# Nanobody variants against a PA14 domain-containing protein

The target is a PA14 domain-containing protein from Hyphomicrobiales.

Target sequence: MHRRHAIIALCTLLAAPLSAAAQTPIAGLKPADPQPTADKLAAGLAVNYHFDFTTNISKLNENGKTVGAPITHLEWDMGSGKVLTSDKDDGVQAHIFGFIRFPAPGTYVFEVNSNDGVRLEIGGKKIWEDGDVHADRLSPAIPVAVPSAGLYPIKILYFERKNTATLEVFWALPGGKRSSIPADAIVHLKR

Starting nanobody, numbered sequentially along the chain: EVQLQASGGGFVQPGGSLRLSCAASGSIYSVLQVGWFRQAPGKEREFVSAIRTGRSGRSYYADSVKGRFTISRDNSKNTVYLQMNSLRAEDTATYYCAPADISTLEAEGDYWGQGTQVTVSS

Predicted complex (target, then binder):
């Protein structure tokens, strides 16, 4: 009786650490070189829109000709309303780009929630892709090795087909807990 | 790891109201979504309501409580609230708060605390 419960509990506890530490950090991120100076930068990420329906991120038109207002935060729970800074409810393809500022080197942990499809790239590396049509879907925790403080290129490809739309990107600083990415961490070259 | 603690239960007559509190031991934002769950004697634990802690504050309700219960939050106090109106005998249960999975609304982790008793009787 007593030993069976202890054995079962111990086996369960031993299994939990393996699932928690399964991911090797994504490495090889390249910072912007040269680092953009503050006088060249504006707040938020730039965005170009293409207005048409797609069902997969691989078919997204990255060369959309409509320049949108900057993306000033990365927590967009949009319901069935307008998608991001566009004036459209449906059939939106977004190429979001600029720089993300890491305040320190170390292992950051990213999480991405999307509806519909998304691809996140930082420093030339794909961090996450969930590129088909789906409802709100949160990525696993994604460890990312940041070699130095400073600005790194960031690209977010995102599409919404119909109905509700969500795009949320969270990080945890090295040794920290999930938090918002602060507004001053995202910038773009003045257009 | 942030711990969530439910409080504010009590005895109330049918048609009455109670407000429950769920206090976090640290920043509530480190928990993406907070859920309320309840367990009545002889029944399995069931989902009641959930709220996102981030920018949107989107909320969810079980069908049995829609229109009667309202979930809210005060991130500056690291606290989530459940306002329970038009209470019925069937709402009698121990109420718990816990992190809730963003997709399934199921409670995450094994830590539940002691919960808070709500008893609705004439």
């Amino acid at each position: 009786m007593h030993r069976r419960h202890a054995i079962i509990a111990l086996c369960t506890l031993l299994a939990a650490p393996l699932s928690a530490a399964a991911q090797t950090p994504i490495a090889g991120l390249k910072p912007a070189d040269p680092q953009p100076t503050a006088d060249k930068l504006a707040a938020g990420l730039a965005v170009n829109y293409h207005f048409d329906f797609t069902t997969n991120i691989s078919k997204l038109n990255e060369n959309g000709k409509t320049v949108g207002a900057p993306i000033t935060h990365l927590e967009w729970d949009m319901g069935s309303g307008k998608v991001l800074t566009s004036d459209k409810d449906d059939g939106v393809q977004a190429h979001i780009f600029g720089f993300i500022r890491f305040p320190a080197p170390g292992t950051y942990v990213f999480e991405v929630n999307s509806n519909d499809g998304v691809r996140l790239e930082i420093g030339g590396k794909k961090i996450w892709e969930d590129g088909d049509v789906h409802a709100d879907r949160l990525s696993p925790a994604i460890p990312v090795a940041v070699p130095s403080a400073g600005l790194y290129p960031i690209k977010i490809l995102y599409f919404e087909r119909k109905n509700t739309a969500t795009l949320e990107v969270f990080w945890a600083l090295p040794g920290g807990k999930r938090s918002s990415i602060p507004a001053d961490a995202i910038v773009h070259l003045k257009r | 790891e942030v711990q969530l603690q439910a409080s504010g239960g009590g005895f109330v007559q049918p048609g009455g109201s109670l407000r429950l509190s769920c206090a976090a031991s640290g920043s509530i934002y480190s928990v993406l979504q907070v859920g309320w769950f309840r367990q009545a004697p002889g029944k399995e634990r069931e989902f009641v309501s959930a709220i996102r802690t981030g920018r949107s504050g989107r909320s969810y309700y079980a069908d049995s409580v829609k229109g009667r219960f309202t979930i809210s939050r005060d991130n500056s106090k690291n606290t989530v609230y459940l306002q329970m109106n038009s209470l019925r005998a069937e709402d009698t249960a121990t109420y718990y708060c816990a992190p809730a999975d963003i997709s399934t609304l199921e409670a995450e982790g094994d830590y539940w605390g002691q919960g808070t008793q709500v008893t609705v009787s004439s």

All structures and binding outcomes here are computed predictions, not measurements.

## 1. Tyr29→Arg + Arg52→Gly

The binder's Tyr29, in CDR1, hydrogen-bonds to target Glu75 and Ser180 and rests against Phe170 and Ser179. Its Arg52, in CDR2, forms salt bridges with target Asp77 and Glu168.

When introduced into this binder, the mutations are predicted to impair binding severely. No reliable pose emerges, perhaps because glycine leaves those two acids without this positive partner. The starting design remains the parent sequence.

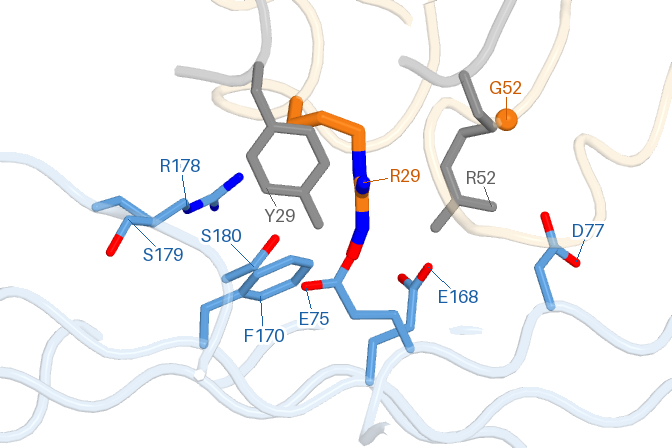
Tyr29→Arg + Arg52→Gly near target Glu75, Asp77 and Glu168, with old side chains gray, new ones orange and target residues blue. Here and below, any dashes link polar atoms that lie close in one sampled model; the text follows the consensus of the predictions, so the two can differ.

## 2. Ser30→Thr + Leu32→Ile + Ser56→Asn

In CDR1, Ser30 grazes target Lys177 and Arg178, while Leu32 nestles against Leu138, Phe170 and Arg178. Ser56, in CDR2, hydrogen-bonds to target Asp77.

Predicted affinity falls far below that of the parent sequence, which is kept. The variant cannot be placed with confidence, so no single mutation can be blamed.

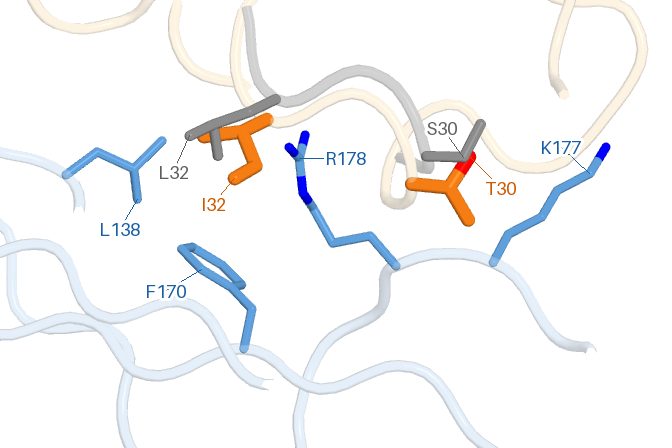
Leu32→Ile + Ser30→Thr beside target Leu138, Phe170, Lys177 and Arg178.

## 3. Tyr29→Arg + Arg52→Lys

Tyr29 lies against target Glu75, Phe170 and Ser180, and Arg52 pairs with target Asp77 and Glu168.

In this model, the mutations appear to leave the binder better at binding, and the variant becomes the parent sequence. In a shifted pose, Arg29 forms a salt bridge with target Glu75 and hydrogen-bonds to Ser180. Lys52 pairs with target Asp77, Glu168 and now Asp136, although binder Ser56 loses its hydrogen bond. Only position 52 differs from variant 1, suggesting that this acidic cluster needs a positive charge.

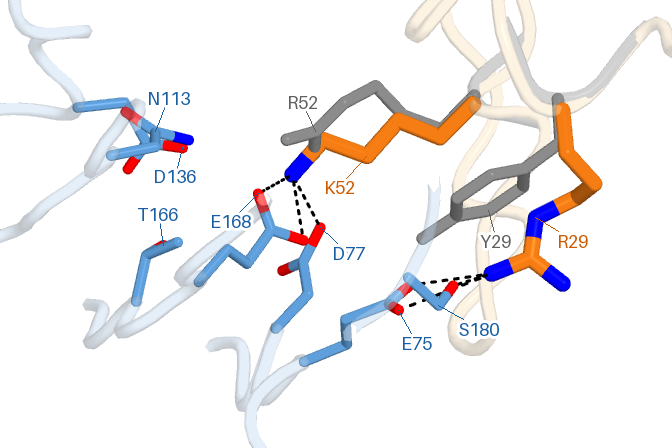
Tyr29→Arg + Arg52→Lys among target Glu75, Asp77, Asp136 and Glu168.

## 4. Leu32→Ile + Ile102→Val

Leu32 contacts target Leu138, Phe170 and Arg178, and Ile102, in CDR3, also leans on target Leu138.

In silico, these mutations should raise affinity, and both are carried forward. The pose moves, but each residue keeps its partners. The beta-branched pair may fit this hydrophobic surface more snugly, though their contributions cannot be separated.

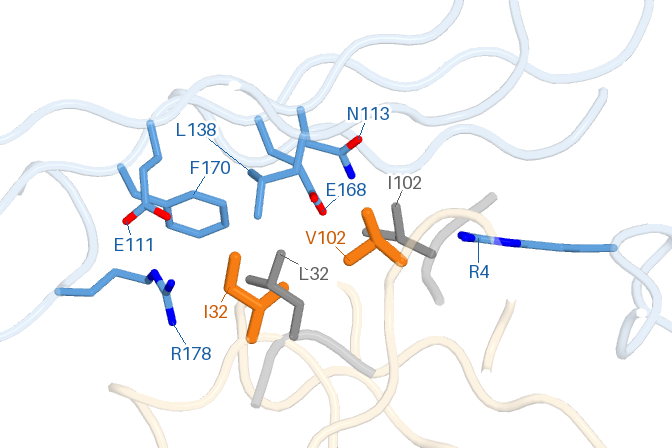
Leu32→Ile + Ile102→Val around target Leu138, Phe170 and Arg178.

## 5. Arg29→Tyr + Glu108→Leu

Arg29 engages target Glu75 and Ser180, whereas Glu108, in CDR3, has no lasting target contact.

Together, the mutations are predicted to weaken binding greatly, so the parent sequence stands. Tyr29 hydrogen-bonds to target Glu75 and the Ser180 backbone and covers Phe170, while Leu108 stays clear. Binder Ser56 regains its hydrogen bond, but the shifted pose separates Val102 from target Leu138. Losing that contact and the Glu75 salt bridge may outweigh the gains.

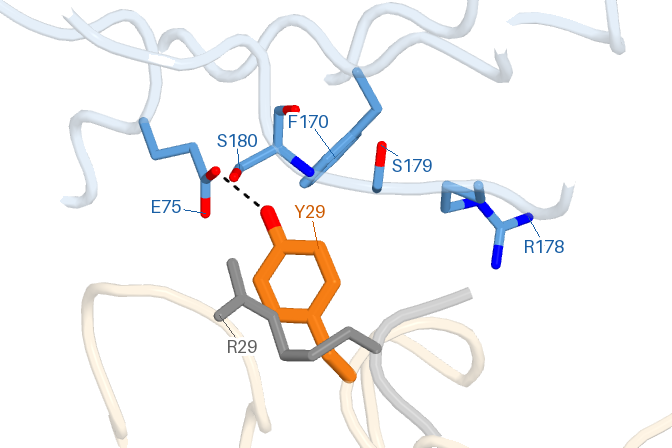
Arg29→Tyr beside target Glu75, Phe170 and Ser180.

## 6. Arg55→Ser + Ser103→Asp

Arg55, in CDR2, lies along target His73 and Glu75, with a backbone hydrogen bond to the latter. Ser103, in CDR3, hydrogen-bonds to the backbone of target Asp136.

Computed affinity drops steeply from the parent sequence, which is retained. No dependable pose is found. Serine may be too short to replace arginine, and Asp103 could be repelled by target Asp136.

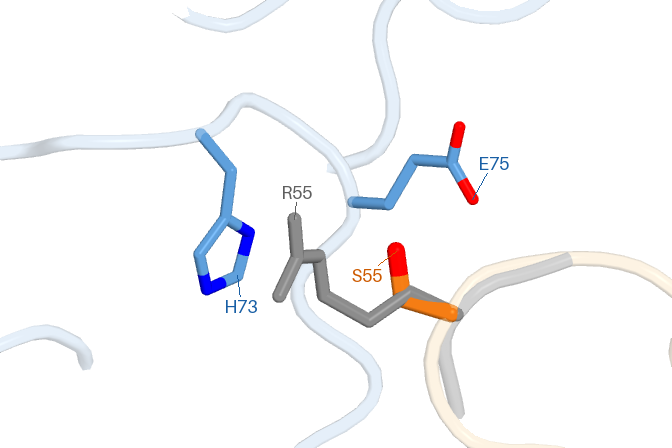
Arg55→Ser, laid onto the parent's pose, near target His73 and Glu75.

## 7. Lys52→Arg + Val102→Pro

Lys52 bridges target Asp77, Asp136 and Glu168, and Val102 sits against target Leu138.

The modelled variant appears far worse at binding and is discarded. After a pose shift, Pro102 still touches target Leu138, but Arg52 pairs only with Glu168. The lost salt bridges may be responsible, and proline might also distort CDR3.

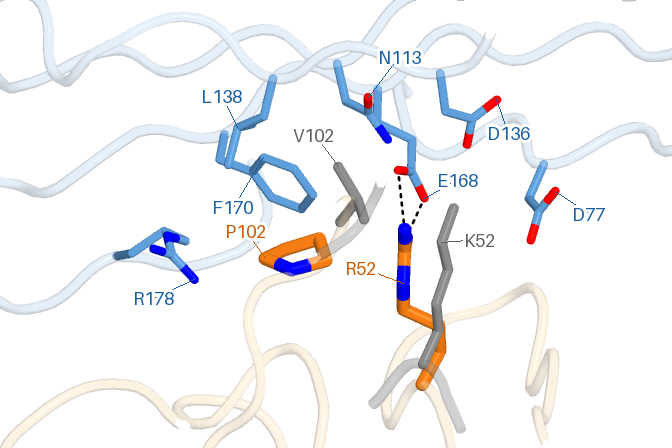
Lys52→Arg + Val102→Pro near target Asp77, Asp136, Leu138 and Glu168.

## 8. Lys52→Ser + Glu106→Arg

Lys52 serves the target's acidic cluster, while Glu106, in CDR3, makes no persistent contact.

In silico, this pair should lower affinity sharply, and neither mutation is kept. The complex has no trustworthy pose. As with glycine, removing the charge at position 52 is a likely cause, which added charge elsewhere does not offset.

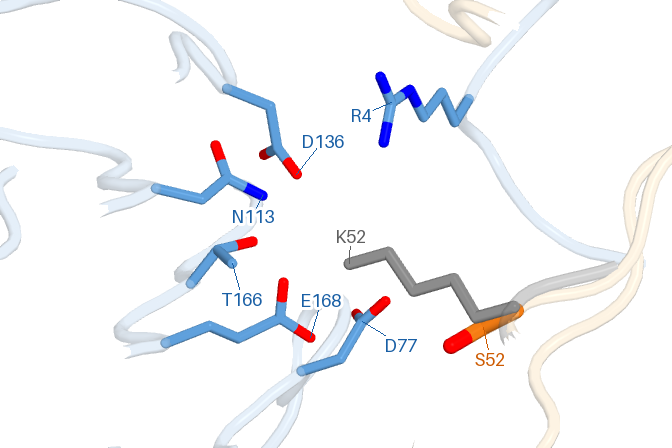
Lys52→Ser, overlaid on the parent's pose, facing target Asp77, Asp136 and Glu168.

## 9. Ser30→Tyr + Ile32→Leu + Arg58→Thr

Ser30 touches target Lys177 and makes a backbone hydrogen bond to Arg178. Ile32 rests on target Leu138, Phe170 and Arg178. Arg58, in CDR2, holds target Asp77 by a salt bridge and a hydrogen bond to its backbone.

These mutations are predicted to impair binding badly, leaving the parent sequence in place. The placement is uncertain, but threonine cannot supply that salt bridge, and tyrosine may crowd the target loop.

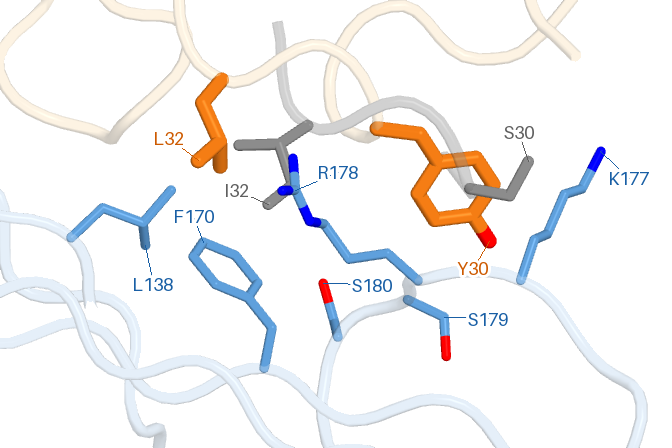
Ile32→Leu + Ser30→Tyr near target Leu138, Phe170, Lys177 and Arg178.

## 10. Val31→Thr + Glu106→Gly

Val31, in CDR1, just brushes target Arg178, and Glu106 has no stable partner on the target.

Predicted affinity declines from the parent sequence, which is kept. Thr31 and Gly106 behave like their predecessors, and binder Ser56 recovers its hydrogen bond to target Asp77 as the pose shifts. The contacts do not explain the decline.

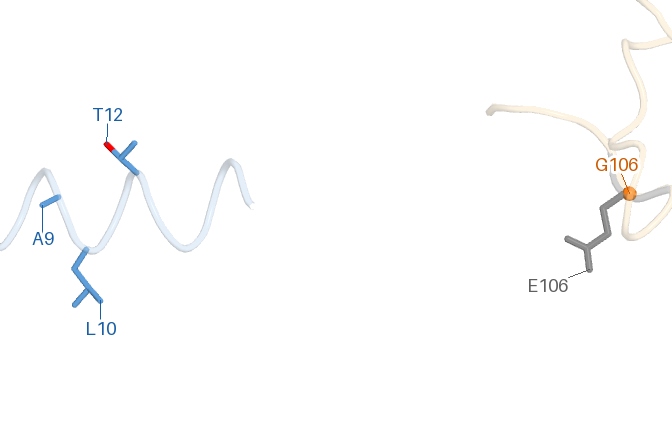
Glu106→Gly, shown with target Ala9, Leu10 and Thr12.

## 11. Arg29→Ser + Val102→Ile

Arg29 reaches target Glu75 and Ser180, and Val102 meets target Leu138.

In this model, the variant appears to bind much less well and is set aside. Ser29 makes no lasting contact. Ile102 keeps target Leu138, but binder Ile32 loses it in the altered pose. Both polar and hydrophobic losses probably contribute.

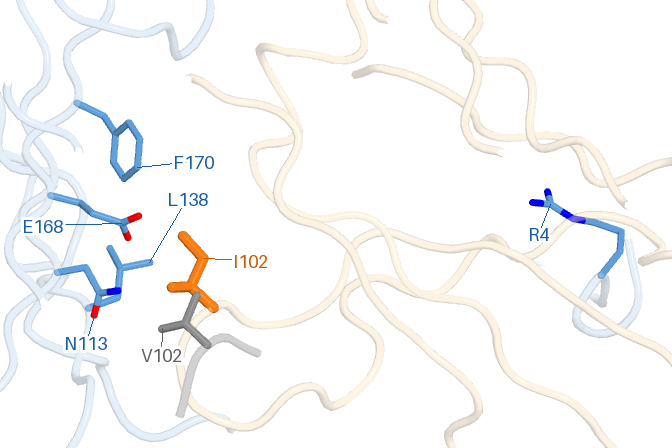
Val102→Ile near target Asn113, Leu138 and Phe170.

## 12. Ser30→Trp + Arg58→Thr + Thr104→Phe

Ser30 adjoins target Lys177 and Arg178, Arg58 pairs with target Asp77, and Thr104, in CDR3, has no consistent contact.

In silico, the mutations should greatly reduce affinity, so the parent sequence stays. No convincing pose results. Like variant 9, this one combines an aromatic residue at 30 with loss of charge at 58, and either could be costly.

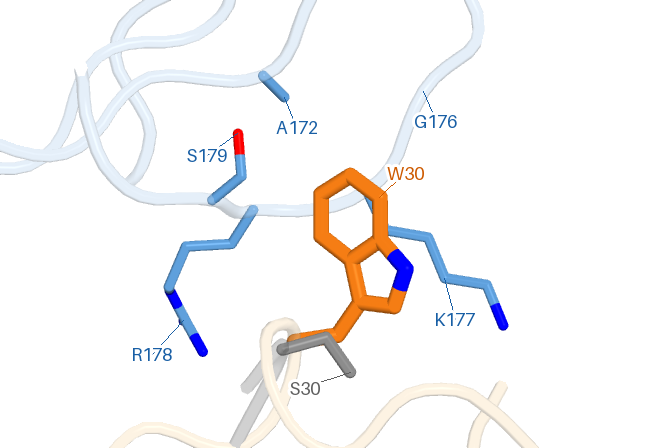
Ser30→Trp, placed on the parent's pose, beside target Lys177 and Arg178.

## 13. Ser30→Gly + Ile32→Leu + Lys52→Arg

Ser30 contacts target Lys177 and Arg178, Ile32 covers the target's Leu138 and Phe170 patch, and Lys52 pairs with its three acids.

The combination is predicted to impair binding strongly and is dropped. Although the pose shifts, Leu32 and Arg52 keep the same partners, and binder Ser56 regains its hydrogen bond. Gly30 retains the backbone bond to target Arg178 but loses Lys177, which hardly accounts for so large a fall.

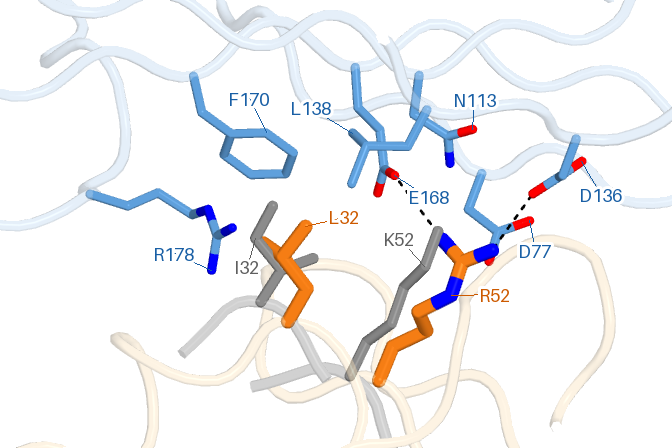
Lys52→Arg + Ile32→Leu among target Asp77, Asp136, Leu138, Glu168 and Phe170.

## 14. Arg29→Tyr + Gln33→Ile + Glu108→Leu

Arg29 bonds to target Glu75 and Ser180. Neither Gln33, in CDR1, nor Glu108 holds a steady target contact.

Computed affinity improves, making this variant the parent sequence. In the new pose, Tyr29 only skims target Arg178 and Ser180, and Ile33 and Leu108 make no lasting contact. Variant 5 differs only in lacking Gln33→Ile, so that mutation makes the difference in this background. It may act indirectly by shaping the loops, since binder Val102 now meets target Asn113, Arg137 and Leu138.

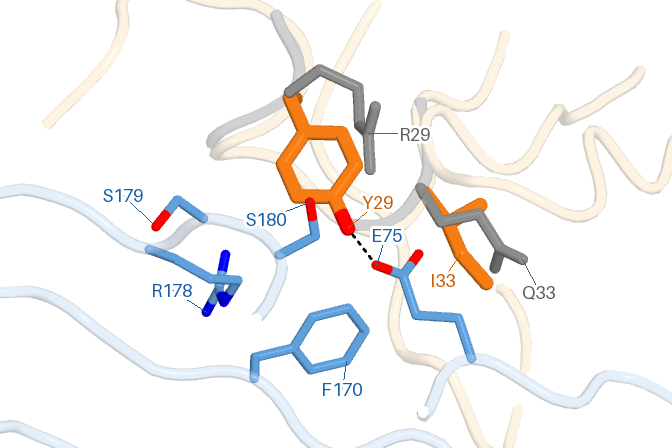
Arg29→Tyr + Gln33→Ile, shown with target Glu75, Arg178 and Ser180.

## 15. Tyr29→Ser + Lys52→Arg + Val102→Ile

Tyr29 lightly touches target Arg178 and Ser180, Lys52 pairs with the target's three acids, and Val102 fits against its Asn113, Arg137 and Leu138.

The modelled variant appears far weaker at binding, and the parent sequence is retained. With the pose displaced, Ser29 has no stable contact, Arg52 misses target Asp136, and Ile102 merely grazes Asn113 and Leu138. Binder Ser56 gains a hydrogen bond to target Asp77, but Arg58 no longer lies snugly against it. This general loosening probably explains the result.

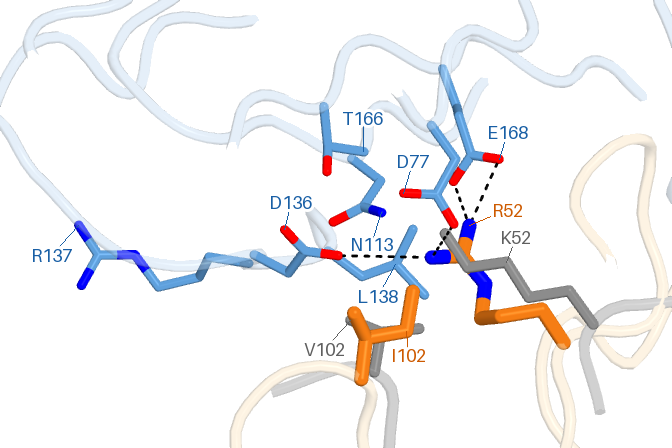
Lys52→Arg + Val102→Ile near target Asp77, Asn113, Asp136, Leu138 and Glu168.

## 16. Tyr29→Arg + Ser30→Ile

Tyr29 skirts target Arg178 and Ser180, and Ser30 makes a backbone hydrogen bond to target Arg178.

In silico, these mutations should leave affinity about the same, and the parent sequence stays. As the pose adjusts, Arg29 recovers its bonds to target Glu75 and Ser180, while Ile30 keeps the backbone bond and adds contact with Lys177. Extra contacts at this edge apparently bring no net benefit.

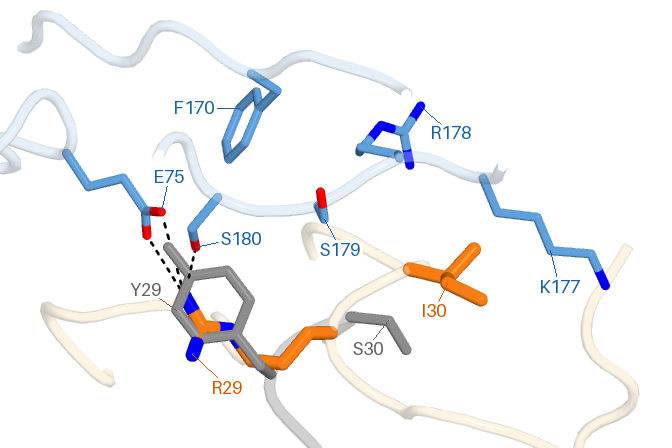
Tyr29→Arg + Ser30→Ile beside target Glu75, Lys177, Arg178 and Ser180.

## 17. Arg55→Asn + Val102→Leu

Arg55 hydrogen-bonds to and lies against target His73 and Glu75. Val102 contacts target Asn113, Arg137 and Leu138.

When introduced, the mutations are predicted to impair binding severely, and they are not kept. No reliable pose forms. Asparagine may lack arginine's reach, or leucine may be too bulky here.

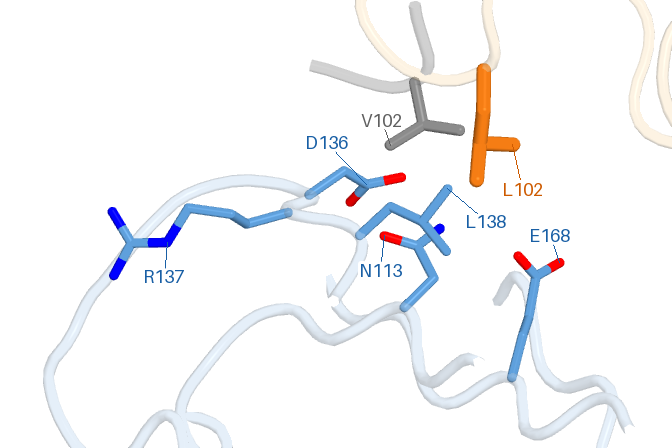
Val102→Leu near target Asn113, Arg137 and Leu138.

## What the predictions favor

Variant 14 is the best design, predicted to bind far better than the start, with a confidently modelled interface. It carries Leu32→Ile + Gln33→Ile + Arg52→Lys + Ile102→Val + Glu108→Leu.

Final sequence: EVQLQASGGGFVQPGGSLRLSCAASGSIYSVIIVGWFRQAPGKEREFVSAIKTGRSGRSYYADSVKGRFTISRDNSKNTVYLQMNSLRAEDTATYYCAPADVSTLEALGDYWGQGTQVTVSS

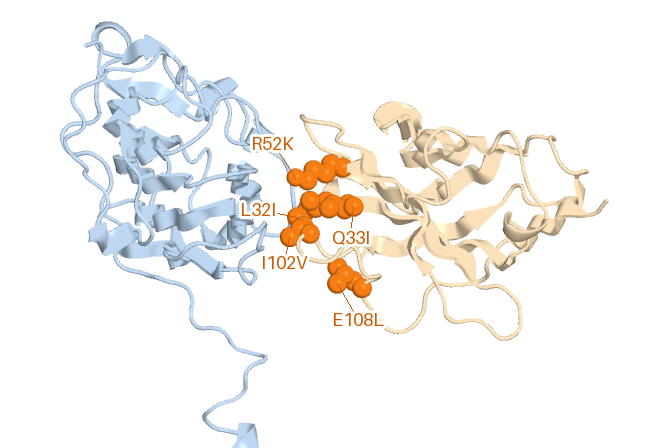
The final complex, with the target pale blue, the binder pale orange and side chains that differ from the start as orange spheres.

The predictions favor a positively charged CDR2: Lys52 for target Asp77, Asp136 and Glu168, Arg58 for Asp77, and Arg55 along His73 and Glu75. They also favor compact, branched hydrophobic residues, with binder Ile32 on target Leu138, Phe170 and Arg178, and Val102 on Asn113, Arg137 and Leu138. Binder Ser30 and Ser103 add hydrogen bonds involving backbone atoms, and Ile33 seems to help indirectly. Position 29 accommodates tyrosine or arginine, depending on the background.

The models argue against uncharged residues at binder positions 52, 55 and 58, serine at 29, aromatics at 30, and proline or larger side chains at 102. Every return to Arg52 also fares poorly. Because these mutations all come in combinations, most of the individual preferences remain inferences.